# Shaping a nanobody against a NifU N-terminal domain protein

The target was the NIF system FeS cluster assembly NifU N-terminal domain-containing protein, and the starting binder was a 118-residue nanobody. All structures and binding effects described here were computed predictions, not experimental observations.

Target sequence: MGEYTDKAKDHFMNPRNVGKVDDPDGMADVSSMACGDALKLTFRVDEHERIIDAKCEVAGCVSSIASASALTEIIKGLTIEEAMNITDRHIADYLGGLPPGKTHASAMSQEALEKAIEWYKKAFSL

Starting nanobody: QVQLVESGGGLVQPGGSLRLSCAASGFTFSDSYMTWVRQAPGKGPEWIAVIGLKRSKYRTDSTKGRFTISRDNAKNTLYLQMTSLKPEDTALYYCAKIDLDDPSKQYRGPGTQVTVSS

Computed backbone of the complex, before any changes:
């Protein structure tokens, strides 16, 4: 824990937006063999495709919990188009960086976002 | 095999009301997102409303407040209650099932015609 920033520690100890959005507009379920982590991301958009609610359920390590918490805070208020531009670097930078060897946690969170947006597009693309 | 059959369309005067029904079979209805979509002649399809397991979502355009999506899971039936109908609501209305595991698999019925005319 000493190698984590104060913000990363806070997001681990007090994770934001824990849970599941009922009847989501976008959803993804990703896992990693590296930590045995699982992450479920769900979100809802308004009529302008702006993400108005986002939640995660995480089973995993410190870095995965902190990254998922950060992801939900970053994307709330963004449109789908804006959220498509969020990278693993943006998630790590939001936390003030992640320790060496822990950067794949933000990549897993970014993967969940990408898949949830793809789900949304497939479900609501007419 | 997924089957969806719409009914309740017809000719109605402006200001009138209709209730569309969609009879579903061949899948677990209560576990599915269901939607109503309409297509006017010469126009692309327009989704109207989506109903999940617990909640409904509406398009915020000209149909908001006039149309209500609902479902009866005991009867495997989806409904669209339409009120204050306008000539611009004239379209083919169809229901569709969205697969939660693969949402690109959307199944639809043949539709029911709604015509709003004096």
């Amino acid at each position: 824990m000493g190698e984590y920033t104060d913000k990363a520690k806070d997001h681990f100890m007090n994770p934001r937006n824990v849970g599941k959005v009922d009847d989501p507009d976008g959803m993804a379920d990703v896992s990693s063999m590296a930590c045995g982590d699982a992450l479920k991301l769900t979100f809802r958009v308004d009529e302008h495709e702006r993400i108005i609610d986002a939640k995660c359920e995480v089973a995993g390590c410190v870095s995965s919990i902190a990254s998922a918490s950060a992801l939900t805070e970053i994307i709330k208020g963004l449109t789908i188009e804006e959220a498509m531009n969020i990278t693993d670097r943006h998630i790590a930078d939001y936390l003030g960086g992640l320790p060496p060897g822990k950067t794949h946690a933000s990549a897993m969170s970014q993967e969940a976002l990408e898949k949830a947006i793809e789900w949304y597009k497939k479900a609501f693309s007419l | 095999q997924v089957q969806l059959v719409e009914s309740g369309g017809g000719l109605v005067q402006p200001g009138g009301s209709l209730r569309l029904s969609c009879a579903a079979s061949g899948f677990t209805f209560s576990d599915s997102y269901m939607t109503w979509v309409r297509q006017a002649p010469g126009k692309g399809p327009e989704w109207i409303a989506v109903i999940g397991l617990k909640r409904s979502k509406y398009r915020t355009d000209s149909t908001k407040g006039r149309f209500t999506i609902s479902r009866d899971n005991a009867k495997n039936t989806l409904y669209l209650q339409m009120t204050s109908l306008k000539p611009e609501d004239t379209a083919l209305y169809y229901c569709a099932k969205i697969d939660l595991d693969d949402p690109s698999k959307q199944y639809r019925g043949p539709g029911t015609q709604v015509t709003v005319s004096s």

Numbering runs sequentially along each chain, not by an antibody scheme.

The nanobody straddled two patches. Its CDR2 faced an acidic stretch of target loop and strand, where binder K54 and K57 formed salt bridges with D22 and D25, with Y33 of CDR1 alongside. Its CDR3 lay against the target's C-terminal helix at W119, K122 and A123. Binder V50 met F124 at the end of that helix, and framework residues V37 and W47 covered the target's terminal L126.

## Trial 1: K57R

Binder K57, the CDR2 lysine paired with target D25, became arginine. After this mutation, predicted affinity was level with that of the starting design, which remained the current lead. Arginine kept the salt bridge and reached target V45, while binder T60 gained contact with H48 and binder K54 lost its packing against D22. Either cation apparently suited the aspartate.

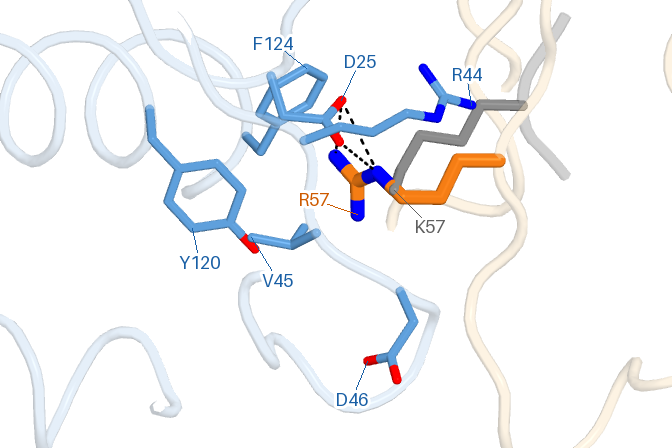
K57R near target D25, R44 and V45, with the old side chain in gray, the new one in orange and target residues in blue. In every panel, a dashed line is a polar contact in that particular model; the text follows the consensus of the predictions, so the two can differ.

## Trial 2: Y33H/L100F/Q106K

Binder Y33 had rested against target D23 and hydrogen-bonded to the P24 backbone. In CDR3, L100 had held target W119 through both backbone and side chain, and Q106 had grazed A123 and L126. Together, the three mutations seemed highly unfavorable to predicted binding and were dropped. No reliable pose emerged, so the loss could not be traced to a particular contact.

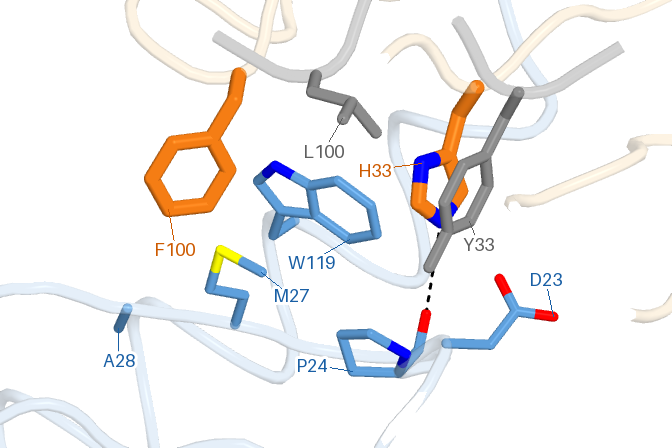
Y33H and L100F with target D23, P24, M27 and W119.

## Trial 3: G52S/I98L/L100S

Binder G52 in CDR2 and I98 in CDR3 had only brushed target D23 and A123, respectively, while L100 leaned on W119. In a word, the prediction was better, and this variant became the current lead.

The pose shifted. S52 hydrogen-bonded to D23, L98 settled against A123, and S100 kept the backbone bond to W119. Binder Y33 moved its packing from D23 to W119 and F124, and K54 moved its own from D22 to D23. A small hydroxyl suits a nearby carboxylate, and leucine's branching may have fitted the helix better, but this trial could not separate their contributions.

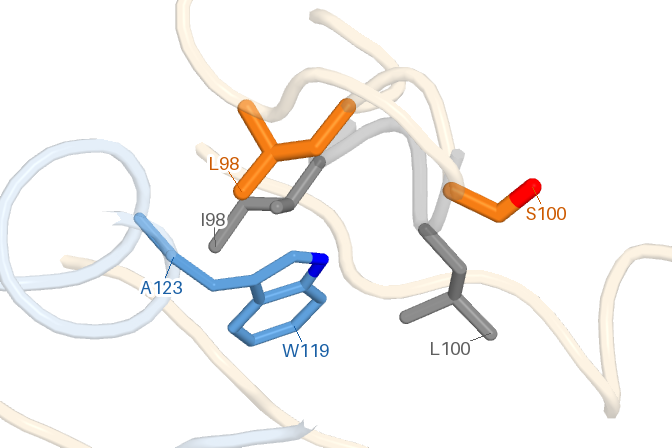
L100S and I98L beside target W119 and A123.

## Trial 4: R55W

Tryptophan replaced CDR2 residue R55, which had formed salt bridges with target D23 and D25 and a hydrogen bond to the D23 backbone, despite lying against the like-charged R44. The variant was predicted to fall far short of the current lead and was set aside. It could not be placed with confidence. Arginine's pairing with the aspartates probably outweighed any repulsion from R44, and a neutral indole could not supply it.

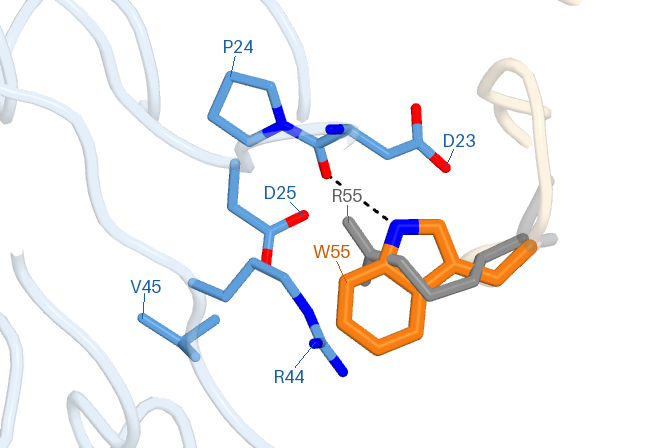
R55W with target D23, D25 and R44.

## Trial 5: S100L

This mutation restored leucine at binder position 100, where serine had bonded to target W119 through its backbone. The computed change in binding was negligible, so serine stayed. Leucine kept that bond and added contact with target M27. The side chain seemed to matter little, which suggested that the gain in trial 3 came from G52S, I98L or both.

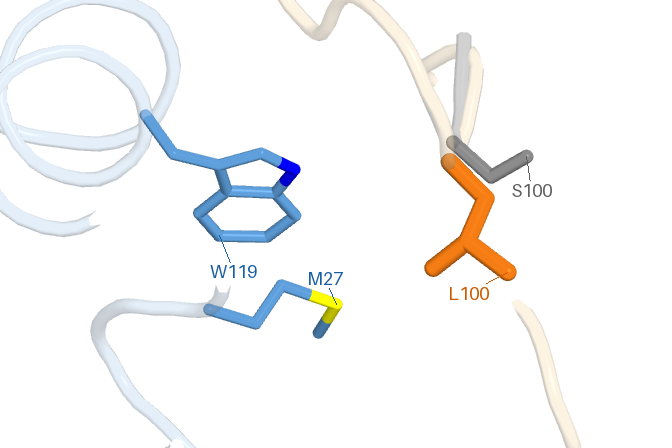
S100L beside target M27 and W119.

## Trial 6: L98F

Binder L98, seated against A123 on the target helix, became phenylalanine. After the mutation, the binder showed a loss in predicted affinity, and leucine was retained. The ring still touched A123, so the contacts alone did not explain the result. A larger, flatter side chain may have fitted that spot less comfortably.

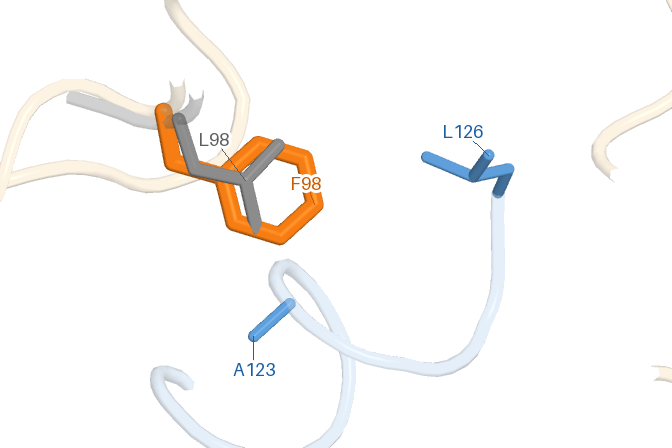
L98F near target A123 and L126.

## Trial 7: Y33H

Histidine now came alone at binder position 33, where tyrosine linked the target's P24 backbone to W119 and F124. It appeared unfavorable to modelled binding and was not kept.

Histidine preserved those interactions, but the surroundings changed. Binder R59 gained hydrogen bonds to the K122 and A123 backbones, and D99 gained one to W119, whereas binder L98 and S104 lost their packing against A123 and K122. The smaller, more polar ring may have supported the fit along the helix less well, a cost the extra hydrogen bonds did not appear to offset.

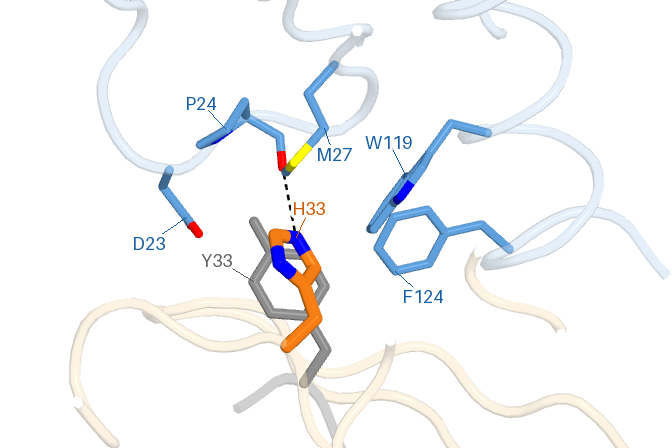
Y33H among target P24, W119 and F124.

## Trial 8: Y33F/V50L/D102F

These mutations removed the hydroxyl of binder Y33, enlarged V50 beside target F124, and replaced the CDR3 aspartate paired with target K122. The short verdict from the prediction was much worse, and the current lead stood.

F33 touched target D23, P24, M27 and W119 but made no hydrogen bond to P24. L50 left F124 and merely skimmed A123. F102 spread over W119, K122 and A123, while binder S104 lost K122. Trading polar interactions for hydrophobic surface was a plausible cause, although no single mutation could be blamed.

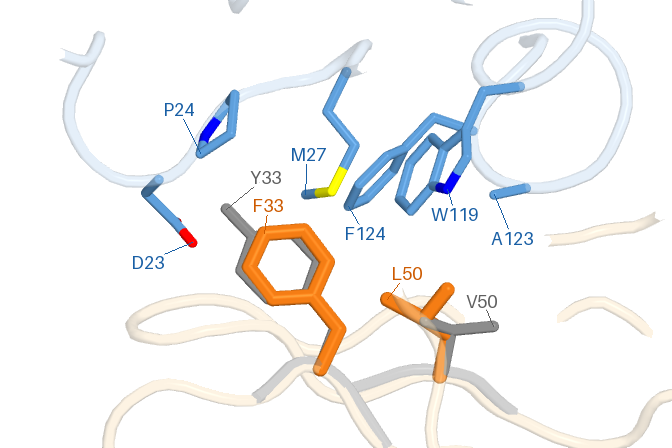
Y33F and V50L, with the old binder laid onto the new pose, near target P24, W119, A123 and F124.

## Trial 9: Y33W

Tryptophan was next to replace binder Y33 between target P24, W119 and F124. The modelled binder greatly underperformed the current lead, so tyrosine stayed. W33 lay against W119 and A123, giving up the P24 hydrogen bond and the F124 contact. Binder V50 also lost F124 and S104 lost K122, although L98 reached L126. Taken with histidine, this suggested a site that favored tyrosine's particular size and hydroxyl position.

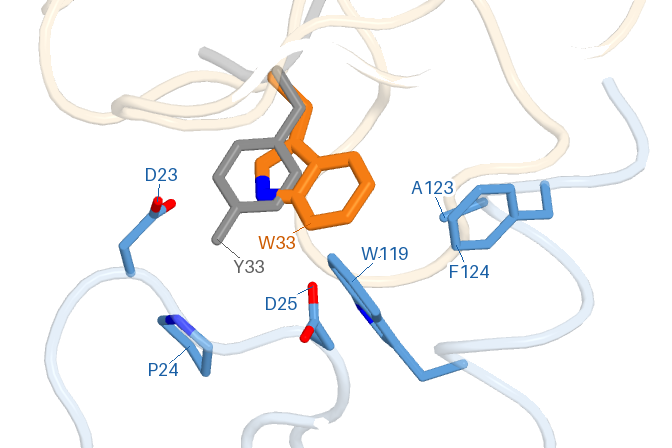
Y33W with target P24, W119, A123 and F124.

## Trial 10: V50I/L98M/P103M

All three binder positions faced the target helix: V50 at F124, L98 at A123, and P103 across W119, K122 and A123. Predicted binding decreased sharply, and the mutations were discarded. The pose was too uncertain to interpret. Flexible methionines, especially in place of proline, might have loosened CDR3, but the extra bulk at position 50 could also have contributed.

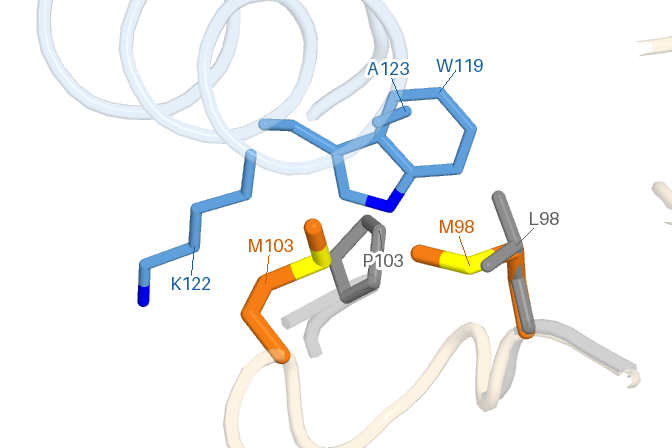
P103M and L98M, with the variant laid onto the earlier design's pose, beside target W119, K122 and A123.

## Trial 11: S56P

Proline replaced binder S56, a CDR2 residue with no persistent target contact. With this mutation the binder gained predicted affinity and became the current lead. Proline made no lasting contact either, so direct interactions did not account for the gain. Because it restricts the backbone, it may have steadied the loop that presented R55 and K57 to the target's aspartates.

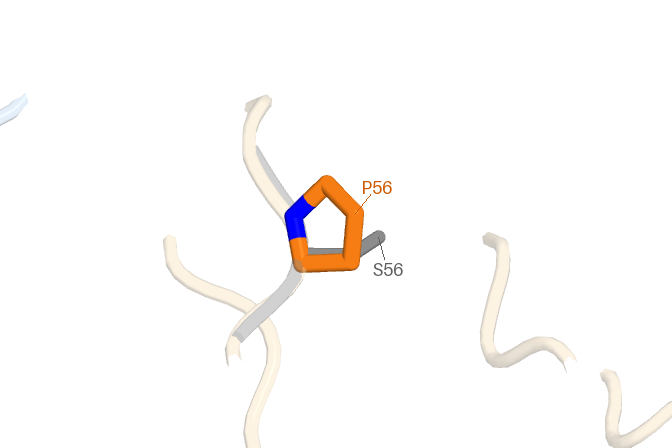
S56P, with no target residue close enough to be drawn.

## Trial 12: K57R

Arginine returned at binder position 57, now next to proline, where lysine paired with target D25 and lay against F124. It seemed inconsequential for predicted binding, and lysine was kept. R57 reproduced both interactions, although binder W47 lost its contact with L126 and R59 lost its hydrogen bond to the F124 backbone. As in trial 1, the two cations looked interchangeable.

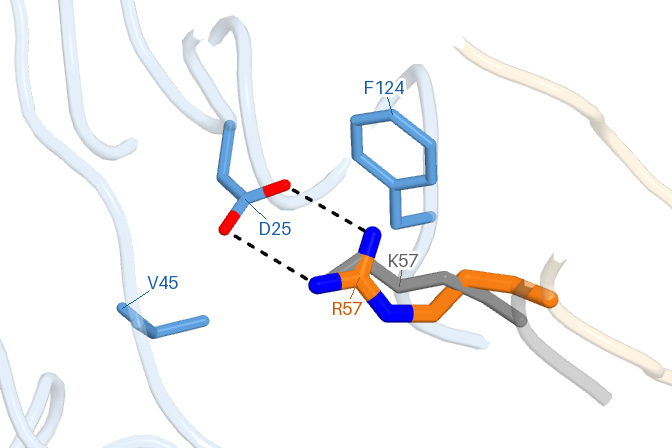
K57R beside target D25, V45 and F124.

## Trial 13: K57R/Y58D/D99N

The same mutation opposite target D25 was joined by changes at binder Y58 in CDR2 and D99 in CDR3, neither of which had consistently touched the target. I would sum up the prediction as neutral, and the current lead was unchanged.

R57 again held D25 and F124, D58 just reached L126, and N99 made no stable contact. Binder R59 exchanged its bond to the F124 backbone for bonds to those of A123 and S125, and W47 lost L126. Positions 58 and 99 probably tolerated these changes because they were peripheral.

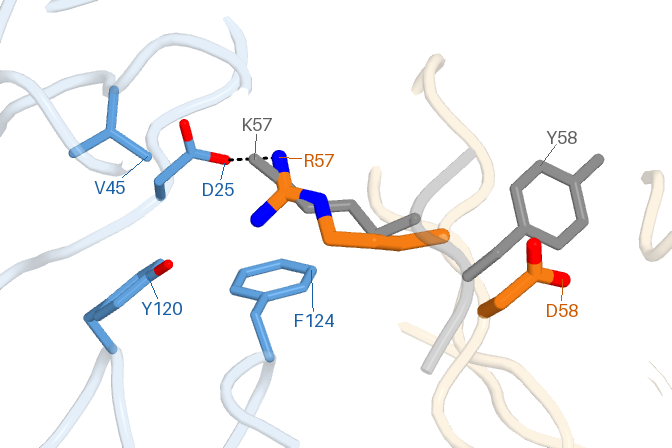
K57R and Y58D with target D25, V45, Y120 and F124.

## Trial 14: Y33R/L53I/R59E

Besides replacing binder Y33 at target P24, W119 and F124, this trial altered two CDR2 residues. L53 had engaged target D23, and R59 had lain against F124 while bonding to its backbone. The variant performed far below the current lead in the prediction and was rejected.

The pose shifted, bringing binder framework residues V37 and P45 against L126 and W47 against F124. I53 retained the D23 interactions, but R33 kept only W119 and E59 disengaged. The losses at 33 and 59 were the likelier causes, though neither was isolated.

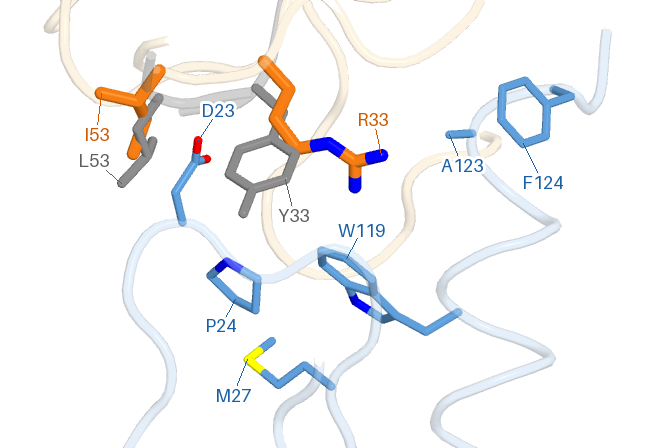
Y33R and L53I near target D23, P24, W119 and F124.

## Trial 15: K57Y

Tyrosine replaced binder K57 at its junction with target D25 and F124. The computed effect was a large decrease in binding, so lysine remained. Y57 still touched F124 and hydrogen-bonded to D25, but the salt bridge was gone. Since arginine had been tolerated, positive charge was probably what this position needed.

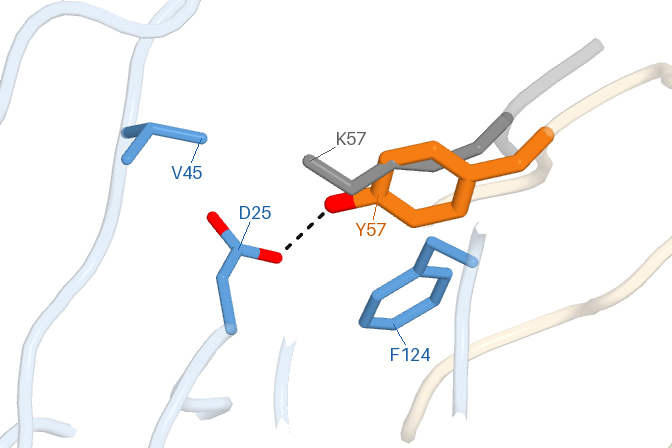
K57Y with target D25, V45 and F124.

## Trial 16: S52W

Binder S52, the small hydrogen-bonding partner of target D23, became tryptophan. Afterward, predicted affinity was far below that of the current lead, and the mutation was dropped.

The indole contacted D23, W119 and F124 and hydrogen-bonded to D25, and binder W47 gained interactions with F124. However, binder Y33 lost both its P24 bond and its F124 contact, and L53 lost its packing against D23. Tryptophan apparently made its contacts at the expense of its neighbors.

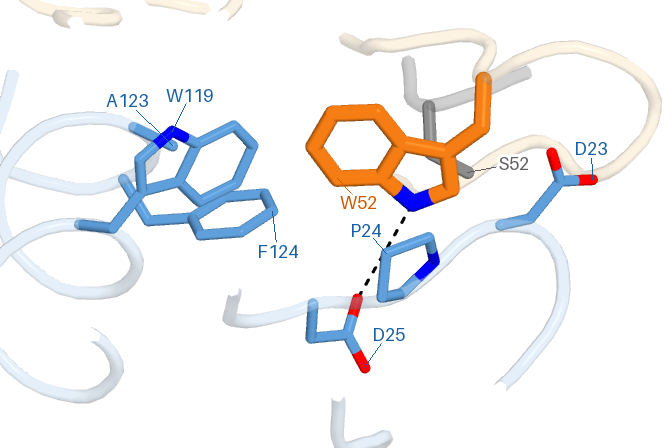
S52W among target D23, D25, W119 and F124.

## Trial 17: S52F/R59S/S104D

Binder S52 had bonded to target D23, R59 had held F124, and S104 in CDR3 had rested against K122. The combination appeared strongly unfavorable to predicted binding and was not adopted. No dependable pose was found. Crowding at position 52 would agree with trial 16, but the other mutations could not be excluded.

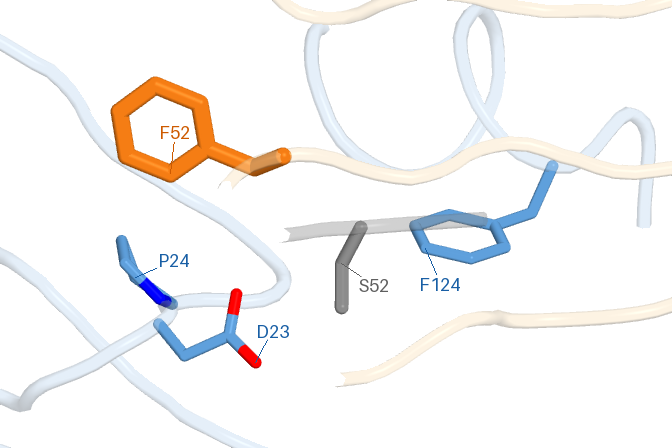
S52F near target D23, P24 and F124.

## The final design

The best design was the lead from trial 11, carrying G52S/S56P/I98L/L100S. It was predicted to bind far better than the starting nanobody, and its interface was modelled with confidence.

Final nanobody: QVQLVESGGGLVQPGGSLRLSCAASGFTFSDSYMTWVRQAPGKGPEWIAVISLKRPKYRTDSTKGRFTISRDNAKNTLYLQMTSLKPEDTALYYCAKLDSDDPSKQYRGPGTQVTVSS

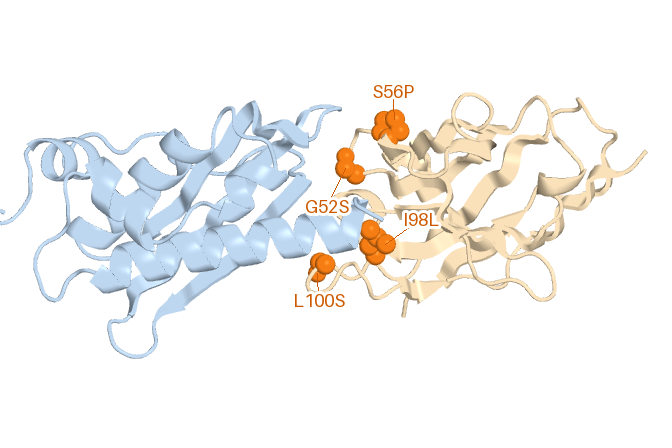
The whole final complex, with the target in pale blue, the binder in pale orange and side chains that differ from the start as orange spheres.

## What this target wants from a binder

Against the target's acidic D22, D23 and D25, the predictions favored a positively charged CDR2, with K54, R55 and either lysine or arginine at 57. They also favored proline at binder position 56, perhaps for loop shape. The best design had a small hydrogen-bond donor, serine, at 52.

Between that patch and the helix, tyrosine was the preferred residue at binder position 33, bonding to the target's P24 backbone while touching W119 and F124. Along the helix, the favored designs used compact hydrophobic residues at binder V50, L98 and P103. Around them, binder D102 paired with K122, R59 held F124, and W47 covered L126. Position 100 bonded through its backbone and accepted serine or leucine.

The predictions argued against aromatic replacements for the cations at 55 and 57, bulky rings at 52 and 98, and substitutions of Y33. New contacts did not improve predicted binding when they displaced that tyrosine's interactions or came at the cost of a salt bridge.